# Substitutions in a minibinder against an archaeal SagB/ThcOx family dehydrogenase

The starting design is a helical, 92-residue minibinder that sits against strands and loops of an archaeal SagB/ThcOx family dehydrogenase.

Target: MNNKVEKYGNEFQQKSKYIRDELPKHRLNWSKKPELYKTNLNVIETITLPKPEFDKKIKFWDVIINRKSTRRFKNEPITRLKLSLLLFGMTGLTRIFPNFAFRTIPSAGGLYPIEVYLVINNVEVLEKGIYHYNIQNHSLELMKKGDFRITAAKVCLDQQLAFNSAANFLWTAIIERSRWKYLQRCYRYIYLDAGHVGQNFYLIAEALGLGACTIGAIYDDEINELLGIDGINETCIYVGAIGKKFKGNP

Starting design: SLDAEEEMDALSDEELQRFVALLSEEVEVMRENPELSPLKGFPEQSELYDRLIAAARAGDRREIRRILSEMSEDIRESVRKVAKTVRRRSRQ

Here is the predicted structure of the unmutated complex.
Amino acid sequence: MNNKVEKYGNEFQQKSKYIRDELPKHRLNWSKKPELYKTNLNVIETITLPKPEFDKKIKFWDVIINRKSTRRFKNEPITRLKLSLLLFGMTGLTRIFPNFAFRTIPSAGGLYPIEVYLVINNVEVLEKGIYHYNIQNHSLELMKKGDFRITAAKVCLDQQLAFNSAANFLWTAIIERSRWKYLQRCYRYIYLDAGHVGQNFYLIAEALGLGACTIGAIYDDEINELLGIDGINETCIYVGAIGKKFKGNP
Amino acid sequence: SLDAEEEMDALSDEELQRFVALLSEEVEVMRENPELSPLKGFPEQSELYDRLIAAARAGDRREIRRILSEMSEDIRESVRKVAKTVRRRSRQ
Repeated sequence: MNNKVEKYGNEFQQKSKYIRDELPKHRLNWSKKPELYKTNLNVIETITLPKPEFDKKIKFWDVIINRKSTRRFKNEPITRLKLSLLLFGMTGLTRIFPNFAFRTIPSAGGLYPIEVYLVINNVEVLEKGIYHYNIQNHSLELMKKGDFRITAAKVCLDQQLAFNSAANFLWTAIIERSRWKYLQRCYRYIYLDAGHVGQNFYLIAEALGLGACTIGAIYDDEINELLGIDGINETCIYVGAIGKKFKGNP
Repeated sequence: SLDAEEEMDALSDEELQRFVALLSEEVEVMRENPELSPLKGFPEQSELYDRLIAAARAGDRREIRRILSEMSEDIRESVRKVAKTVRRRSRQ
């Protein structure tokens, strides 16, 4: 029985607080700052995404007002351009410097611990499979070939929307990328970063006329195994399903 | 791997002027966002960037080495990364 572990969340909140005159003494070693970009060794193929093209006539407040969670998707592909815009809008680079970079979302300390994997189900010209988004190159790295729709639903607590989506974005965190600066407080900032990614995902999806729904209910170890990540220094924490909407009547 | 002095020494005179442009831009952003850079831990060393930029613009390599020796390791590392980036971009 795990009722006694209910206090883990409370203990984390209490022990990660900042208290006046009791701030952690932590001197950064900038020569040991973690890399901002993940390098994968087992990439089957790299696919360049189209450059984002922005529709300047989008009515921002209509996007805000109309944003909703959409859990039903047509069995139709989305375009590579719309996928490109989603990826850029959720985590894309806007300004790059040798020592740091800015993205379309904010991140504490400019550290950007969130990585993006994709289960591709139905995107024009893309094979079904598991991909990693290469932020530096604006490209997809094919990691595993195959139809993962059944597995995607299973690892998302058996939810059909992950099967029926055109794609599922799997947002992982590289813990040490943030912990290098923030120690145990880093988890608070990591979860806030995932929230920034998820909200931009919703807003871009609405602007593109797509249906979107985030998924927090995942089997953590199973989704980490699907991605081939250790679940310790890198773990999936959030998911987004995207697809074509039904018009008018469901 | 090259340290900051070695990376600066490896730059041609033309590359050194590209270093000036890039470092000037990055230092401006560092000053606006000290949490992104080692300036948070060494705010008093901010003026060393200005002196380095001036020395590099003048092509004064002796002064460049002198200024680098005054920098903390963290500030020198930021300079090393800029110099390395200029070298890589210029030789692609």

The binder's helix 2 lays L22, E25, E26, V29 and M30 along target F97, P98, N99, F100 and F102, a largely aromatic patch. In helix 3, L36 joins that patch, P38 meets target W30, and the E35 backbone hydrogen-bonds to target K181. Helix 6 touches target W30, S31, P98 and N99.

All structures and changes in binding described here come from computation, not measurement.

## 1. E35K/S78A

Is the E35K/S78A candidate a better binder than the starting design?

Result: No, they are predicted to be on par, so the starting design stays. Both positions keep their hydrogen bonds, to target K181 and N99 respectively. These use the binder's backbone, which may explain why new side chains are tolerated.

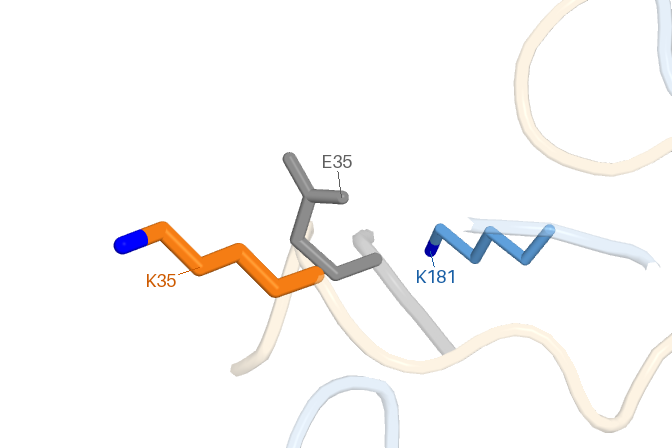
E35K beside target K181, with the old side chain gray, the new one orange and the target blue. In every panel, a dashed line is a polar contact in that particular model; the text follows the consensus of the predictions, so the two can differ.

## 2. L22Y/S37D

How does L22Y/S37D affect the thermodynamic favorability of binding?

Result: Predicted favorability goes down. Tyrosine loses leucine's contact with target P98, and binder E26 loses its hydrogen bond to the target N99 backbone. Position 37 gains a charge but still only grazes target W30. Either substitution could be responsible.

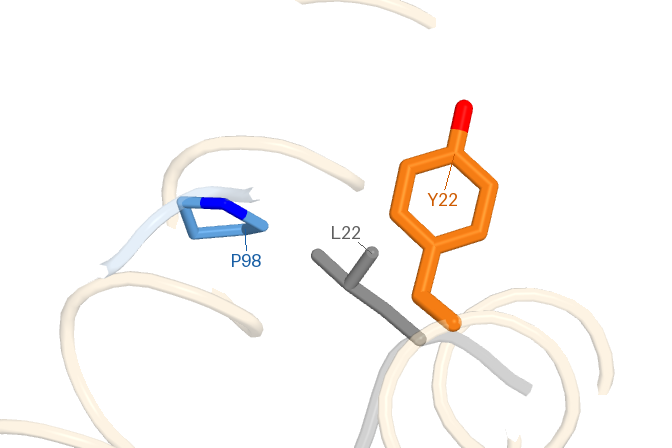
L22Y beside target P98.

## 3. L22A/V29F/E35A

Does L22A/V29F/E35A retain less affinity than the starting design?

Result: Yes, it is predicted to retain far less. No reliable pose emerges. Binder V29 originally nestles among target F97, F100 and F102, so phenylalanine may be too bulky, although the alanines also trim interface residues.

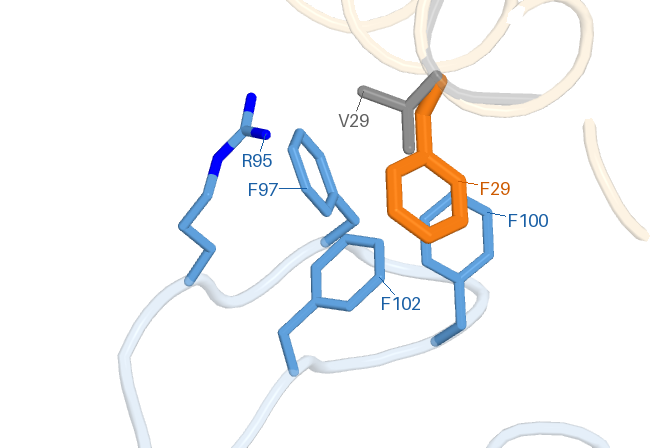
V29F laid onto the earlier pose, near target F97, F100 and F102.

## 4. E26F/F42W/E77D

Which tag fits E26F/F42W/E77D: better, worse or tie?

Result: Worse, with a large predicted loss and no dependable pose. Phenylalanine cannot reproduce the side-chain hydrogen bonding of binder E26 to target N99. The other substitutions alter residues touching target R27 and S31, so the cause is unresolved.

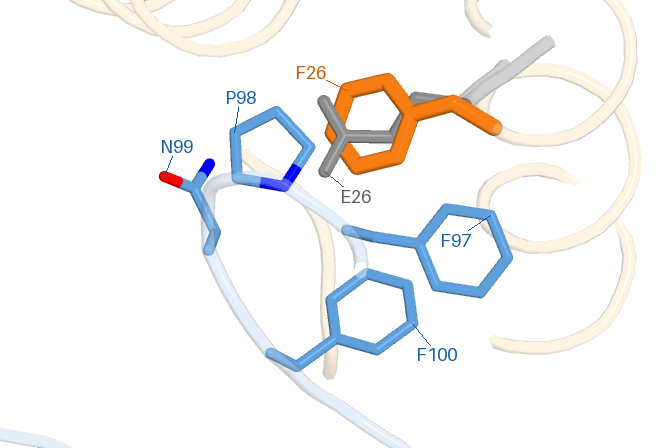
E26F beside target F97, P98, N99 and F100.

## 5. P38S/K40F/D74F

Should we expect P38S/K40F/D74F to leave binding intact, or change it?

Result: Expect a change for the better, and this becomes the best design so far. Position 38 leaves target W30 for W180 and K181, hydrogen-bonding to the lysine. Binder F40 reaches target N99 and F100, where K40 had no lasting contact. Binder F74 gives up a hydrogen bond but lies against target W30 and K33. Both the new polar bond and the added nonpolar surface plausibly help.

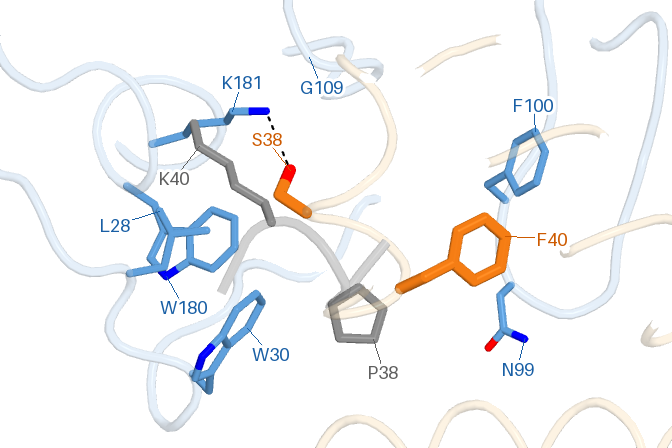
P38S and K40F near target W30, F100, W180 and K181, with the old binder laid onto the new pose.

## 6. L36K/F74M

Is L36K/F74M a better binder than the best design so far?

Result: No, it is predicted to be far poorer, and it cannot be placed reliably. Binder L36 rests on target F100 and F102, where burying a charge is probably costly. Losing the ring against target W30 may also matter.

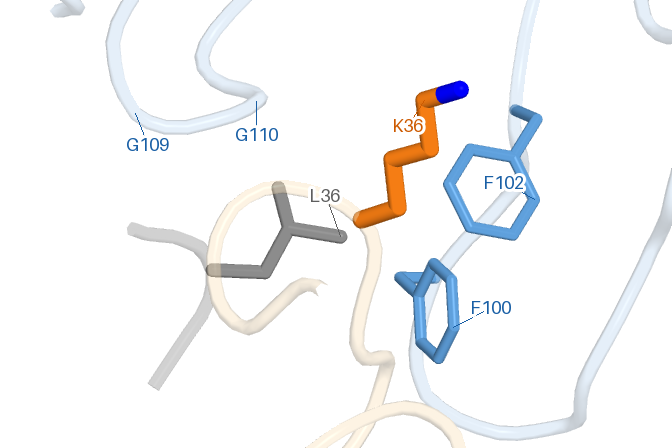
L36K laid onto the earlier pose, beside target F100 and F102.

## 7. L22A/L36Y/F74I

What does L22A/L36Y/F74I do to the favorability of binding?

Result: It is predicted to stay about the same, and the candidate is set aside. Binder Y36 still touches target F100 and F102, adding G110 and a hydrogen bond to Y112. Binder I74 keeps target W30 but loses K33, while binder A22 loses target P98. Gains and losses may cancel.

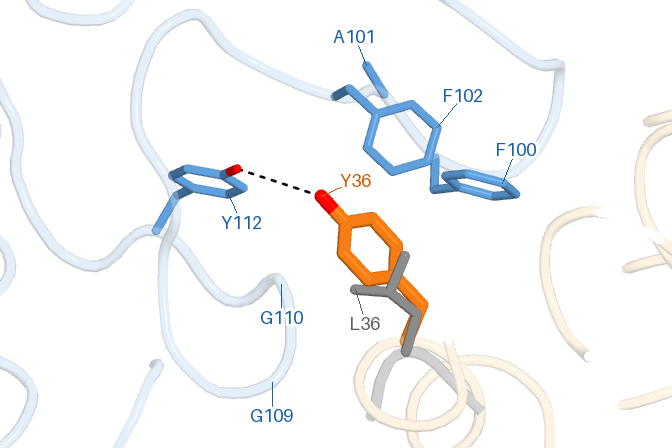
L36Y among target F100, F102, G110 and Y112.

## 8. S38P/S69K/F74D

Does S38P/S69K/F74D retain less affinity than the best design so far?

Result: Yes, its predicted affinity is lower. Restoring proline removes serine's contacts with target W180 and K181, and restoring aspartate loses target K33. Binder position 69 stays off the interface. This suggests that K40F alone does not explain candidate 5.

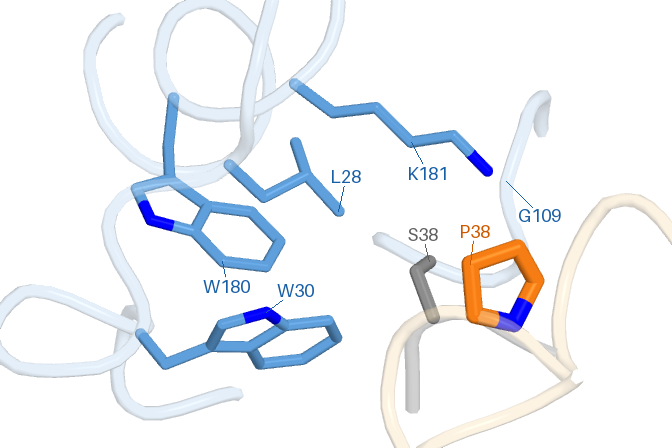
S38P near target W30, W180 and K181.

## 9. E25G/L39F

Is E25G/L39F better, worse or a tie?

Result: Worse, by prediction. Binder position 39 trades target L36, F100 and G110 for L28, W30, G109, W180 and K181, possibly crowding binder S38, which stops packing against that lysine. Glycine nearly loses target F97 and may destabilize the binder's helix 2.

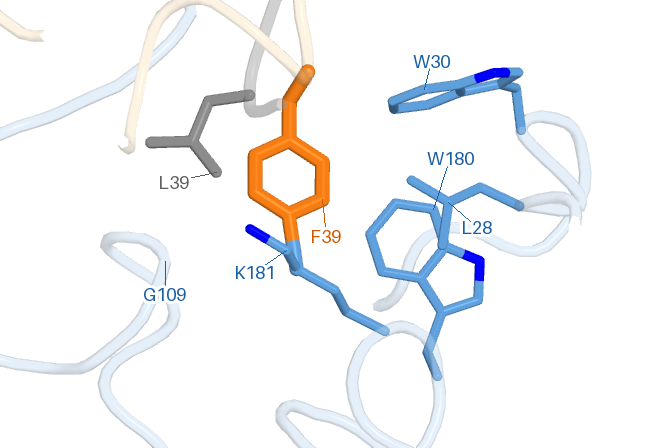
L39F near target W30, W180 and K181, with the old binder laid onto the new pose.

## 10. E26Q/T85F

Will E26Q/T85F leave binding intact, or change it?

Result: The predicted change is for the worse. Glutamine still hydrogen-bonds to target N99 but loses the bond to its backbone, where glutamate may be the better acceptor. Binder position 85 touches target P98 either way, though its added bulk could contribute.

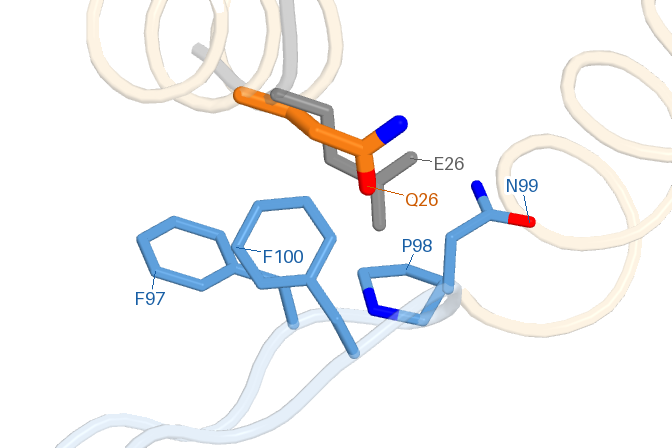
E26Q beside target F97, P98, N99 and F100.

## 11. E35L/S78T

Does E35L/S78T make a better binder than the best design so far?

Result: No, the prediction is a far poorer one. In the best design so far, E35 hydrogen-bonds to the target G109 backbone and to K181. Leucine loses both bonds, and binder S38 also lets go of target K181. Threonine keeps the bond to target N99, so the disrupted polar network seems the likelier cause.

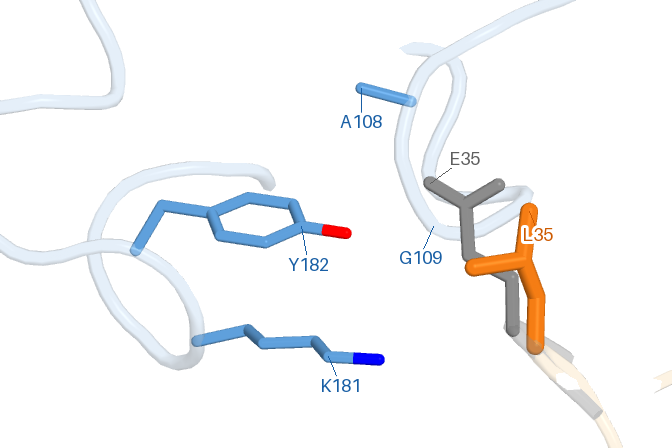
E35L near target A108, G109, K181 and Y182.

## 12. E26F/E35D

How does the favorability of binding respond to E26F/E35D?

Result: Computed favorability goes down. Aspartate keeps the hydrogen bonds to target G109 and K181 and adds one to Y182. However, binder positions 26 and 78 both stop hydrogen-bonding to target N99, which probably outweighs the gains.

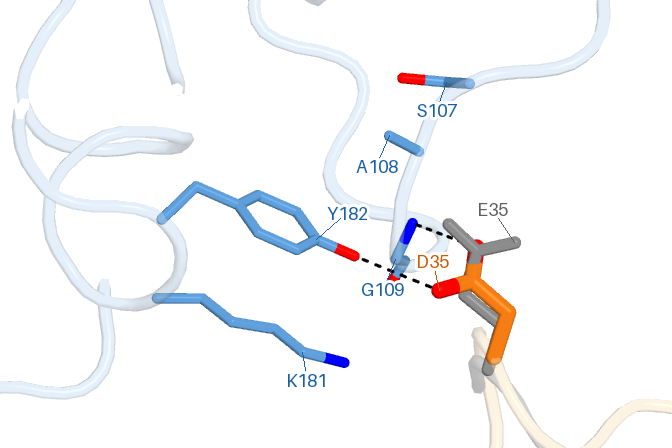
E35D near target G109, K181 and Y182.

## 13. V20I/E26R/E44N

Does V20I/E26R/E44N hold less affinity than the best design so far?

Result: Yes, far less is predicted, with no trustworthy pose. Of these binder residues, only E26 consistently touches the target. Arginine is longer and oppositely charged, so it probably cannot bond to target N99 as glutamate does.

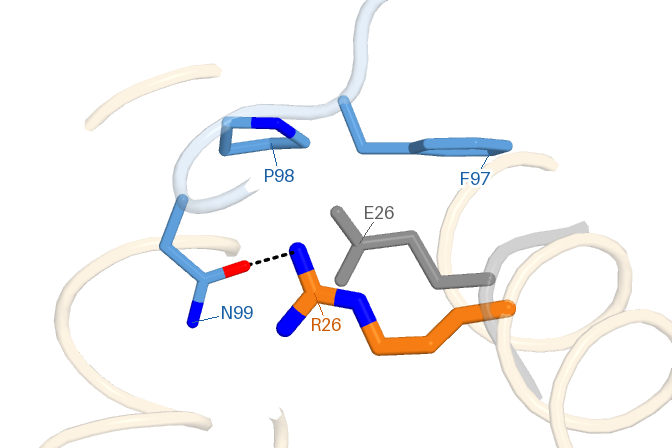
E26R beside target F97, P98 and N99.

## 14. L39S/E73G

Which label suits L39S/E73G: better, worse or tie?

Result: Better in predicted binding, so both substitutions are carried forward. Binder position 39 exchanges packing against target L36, F100 and G110 for hydrogen bonds to K181, the G109 backbone and, through its own backbone, K33. A small polar residue appears to suit this spot, although E73G, which is off the interface, may contribute.

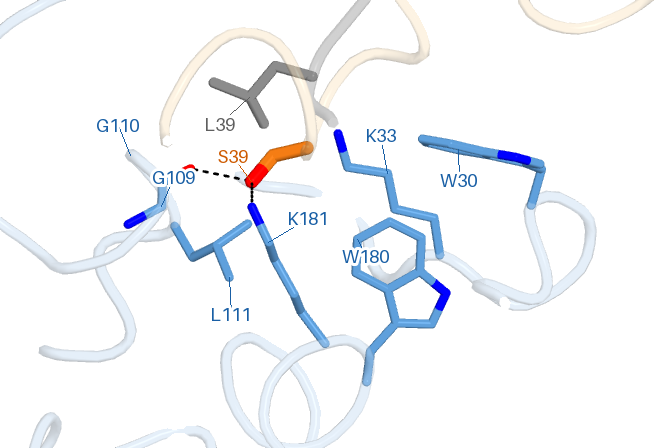
L39S among target K33, G109 and K181.

## 15. S37A/R62A/I75V

Should we expect S37A/R62A/I75V to preserve binding, or change it?

Result: Expect a change for the better, and all three are kept. None of these positions has a lasting target contact before or after. Elsewhere, binder E26 gains packing against target N99, and binder F40 loses target L36. The contacts do not clearly explain the improvement.

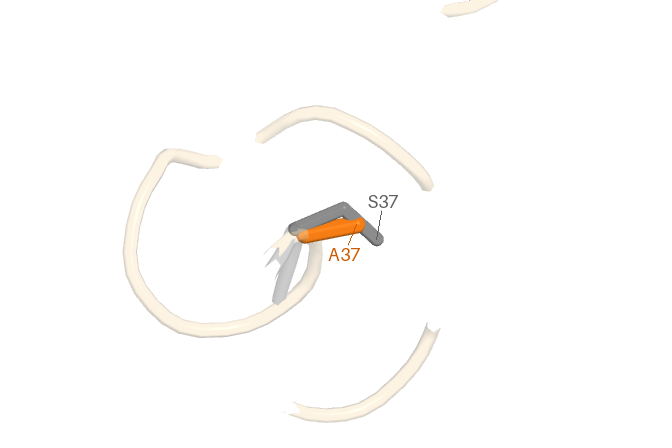
S37A, with no target residue close enough to draw.

## 16. S39N/G41S

Is S39N/G41S a better binder than the best design so far?

Result: No, it is predicted to be poorer. Asparagine keeps the bonds to target G109 and K181 and touches W180, but the bond to K33 disappears. Binder S41 gains contact with target W30. Asparagine may be too large here, or serine too polar beside the ring.

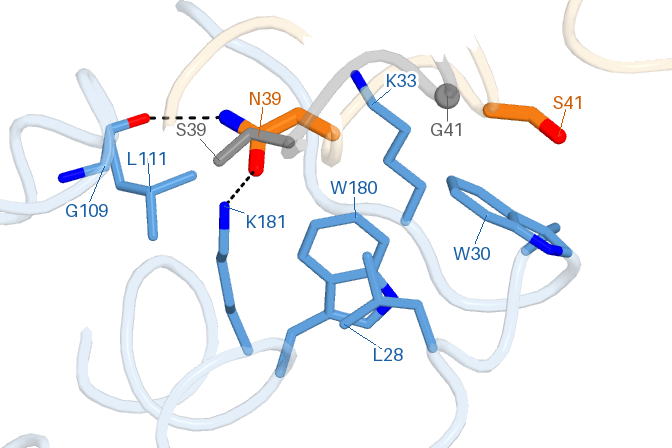
S39N and G41S near target W30, K33, G109 and K181.

## 17. F40L/G41A

How is the favorability of binding affected by F40L/G41A?

Result: Predicted favorability goes up, and both substitutions are kept. Leucine preserves the contact with target F100, while alanine, in a binder loop, rests against target W30, which glycine only grazed. A methyl group on that ring plausibly helps, though neither substitution is tested alone.

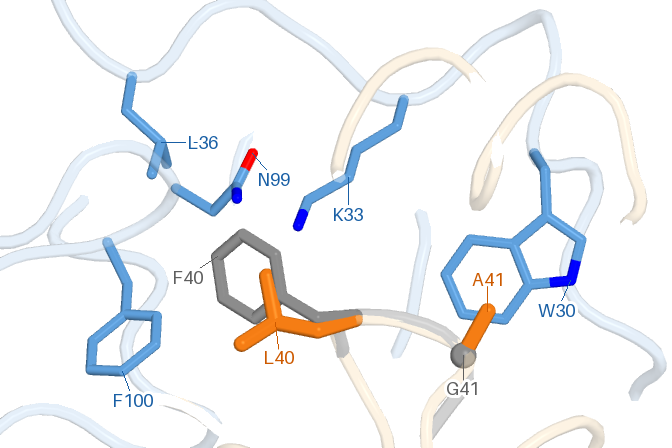
F40L and G41A near target W30 and F100.

## The final design and what the target wants

Candidate 17 is the best overall, with far better predicted binding than the start. It carries S37A/P38S/L39S/K40L/G41A/R62A/E73G/D74F/I75V.

Final design: SLDAEEEMDALSDEELQRFVALLSEEVEVMRENPELASSLAFPEQSELYDRLIAAARAGDRAEIRRILSEMSGFVRESVRKVAKTVRRRSRQ

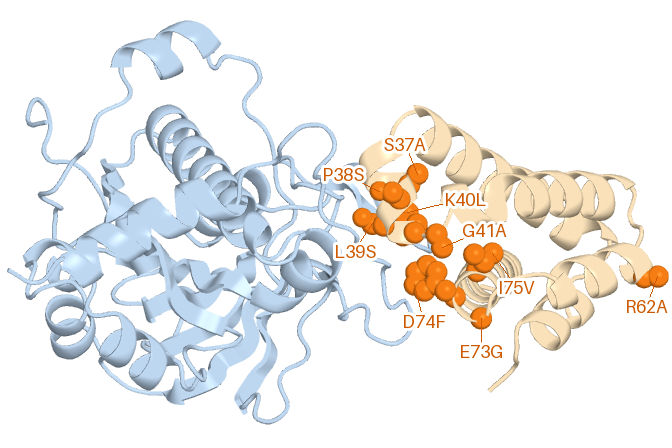
The final complex, with the target pale blue, the binder pale orange and side chains that differ from the start as orange spheres.

Because the substitutions come in groups, preferences at single positions are inferences. The predictions favor nonpolar cover for the target's aromatic residues. Binder V29, M30, L36 and L40 cover the patch formed by target F97, F100 and F102, with tyrosine apparently tolerated at 36. Binder A41 and F74 cover target W30.

They also favor well-placed polar groups: glutamate at binder position 26 for target N99, an acidic residue at 35 for the target G109 backbone and Y182, and serines at 38 and 39 for target K181.

The predictions argue against replacing binder E26, adding bulk at 29 or 39, putting a nonpolar residue at 35, burying a charge at 36, or returning proline to 38.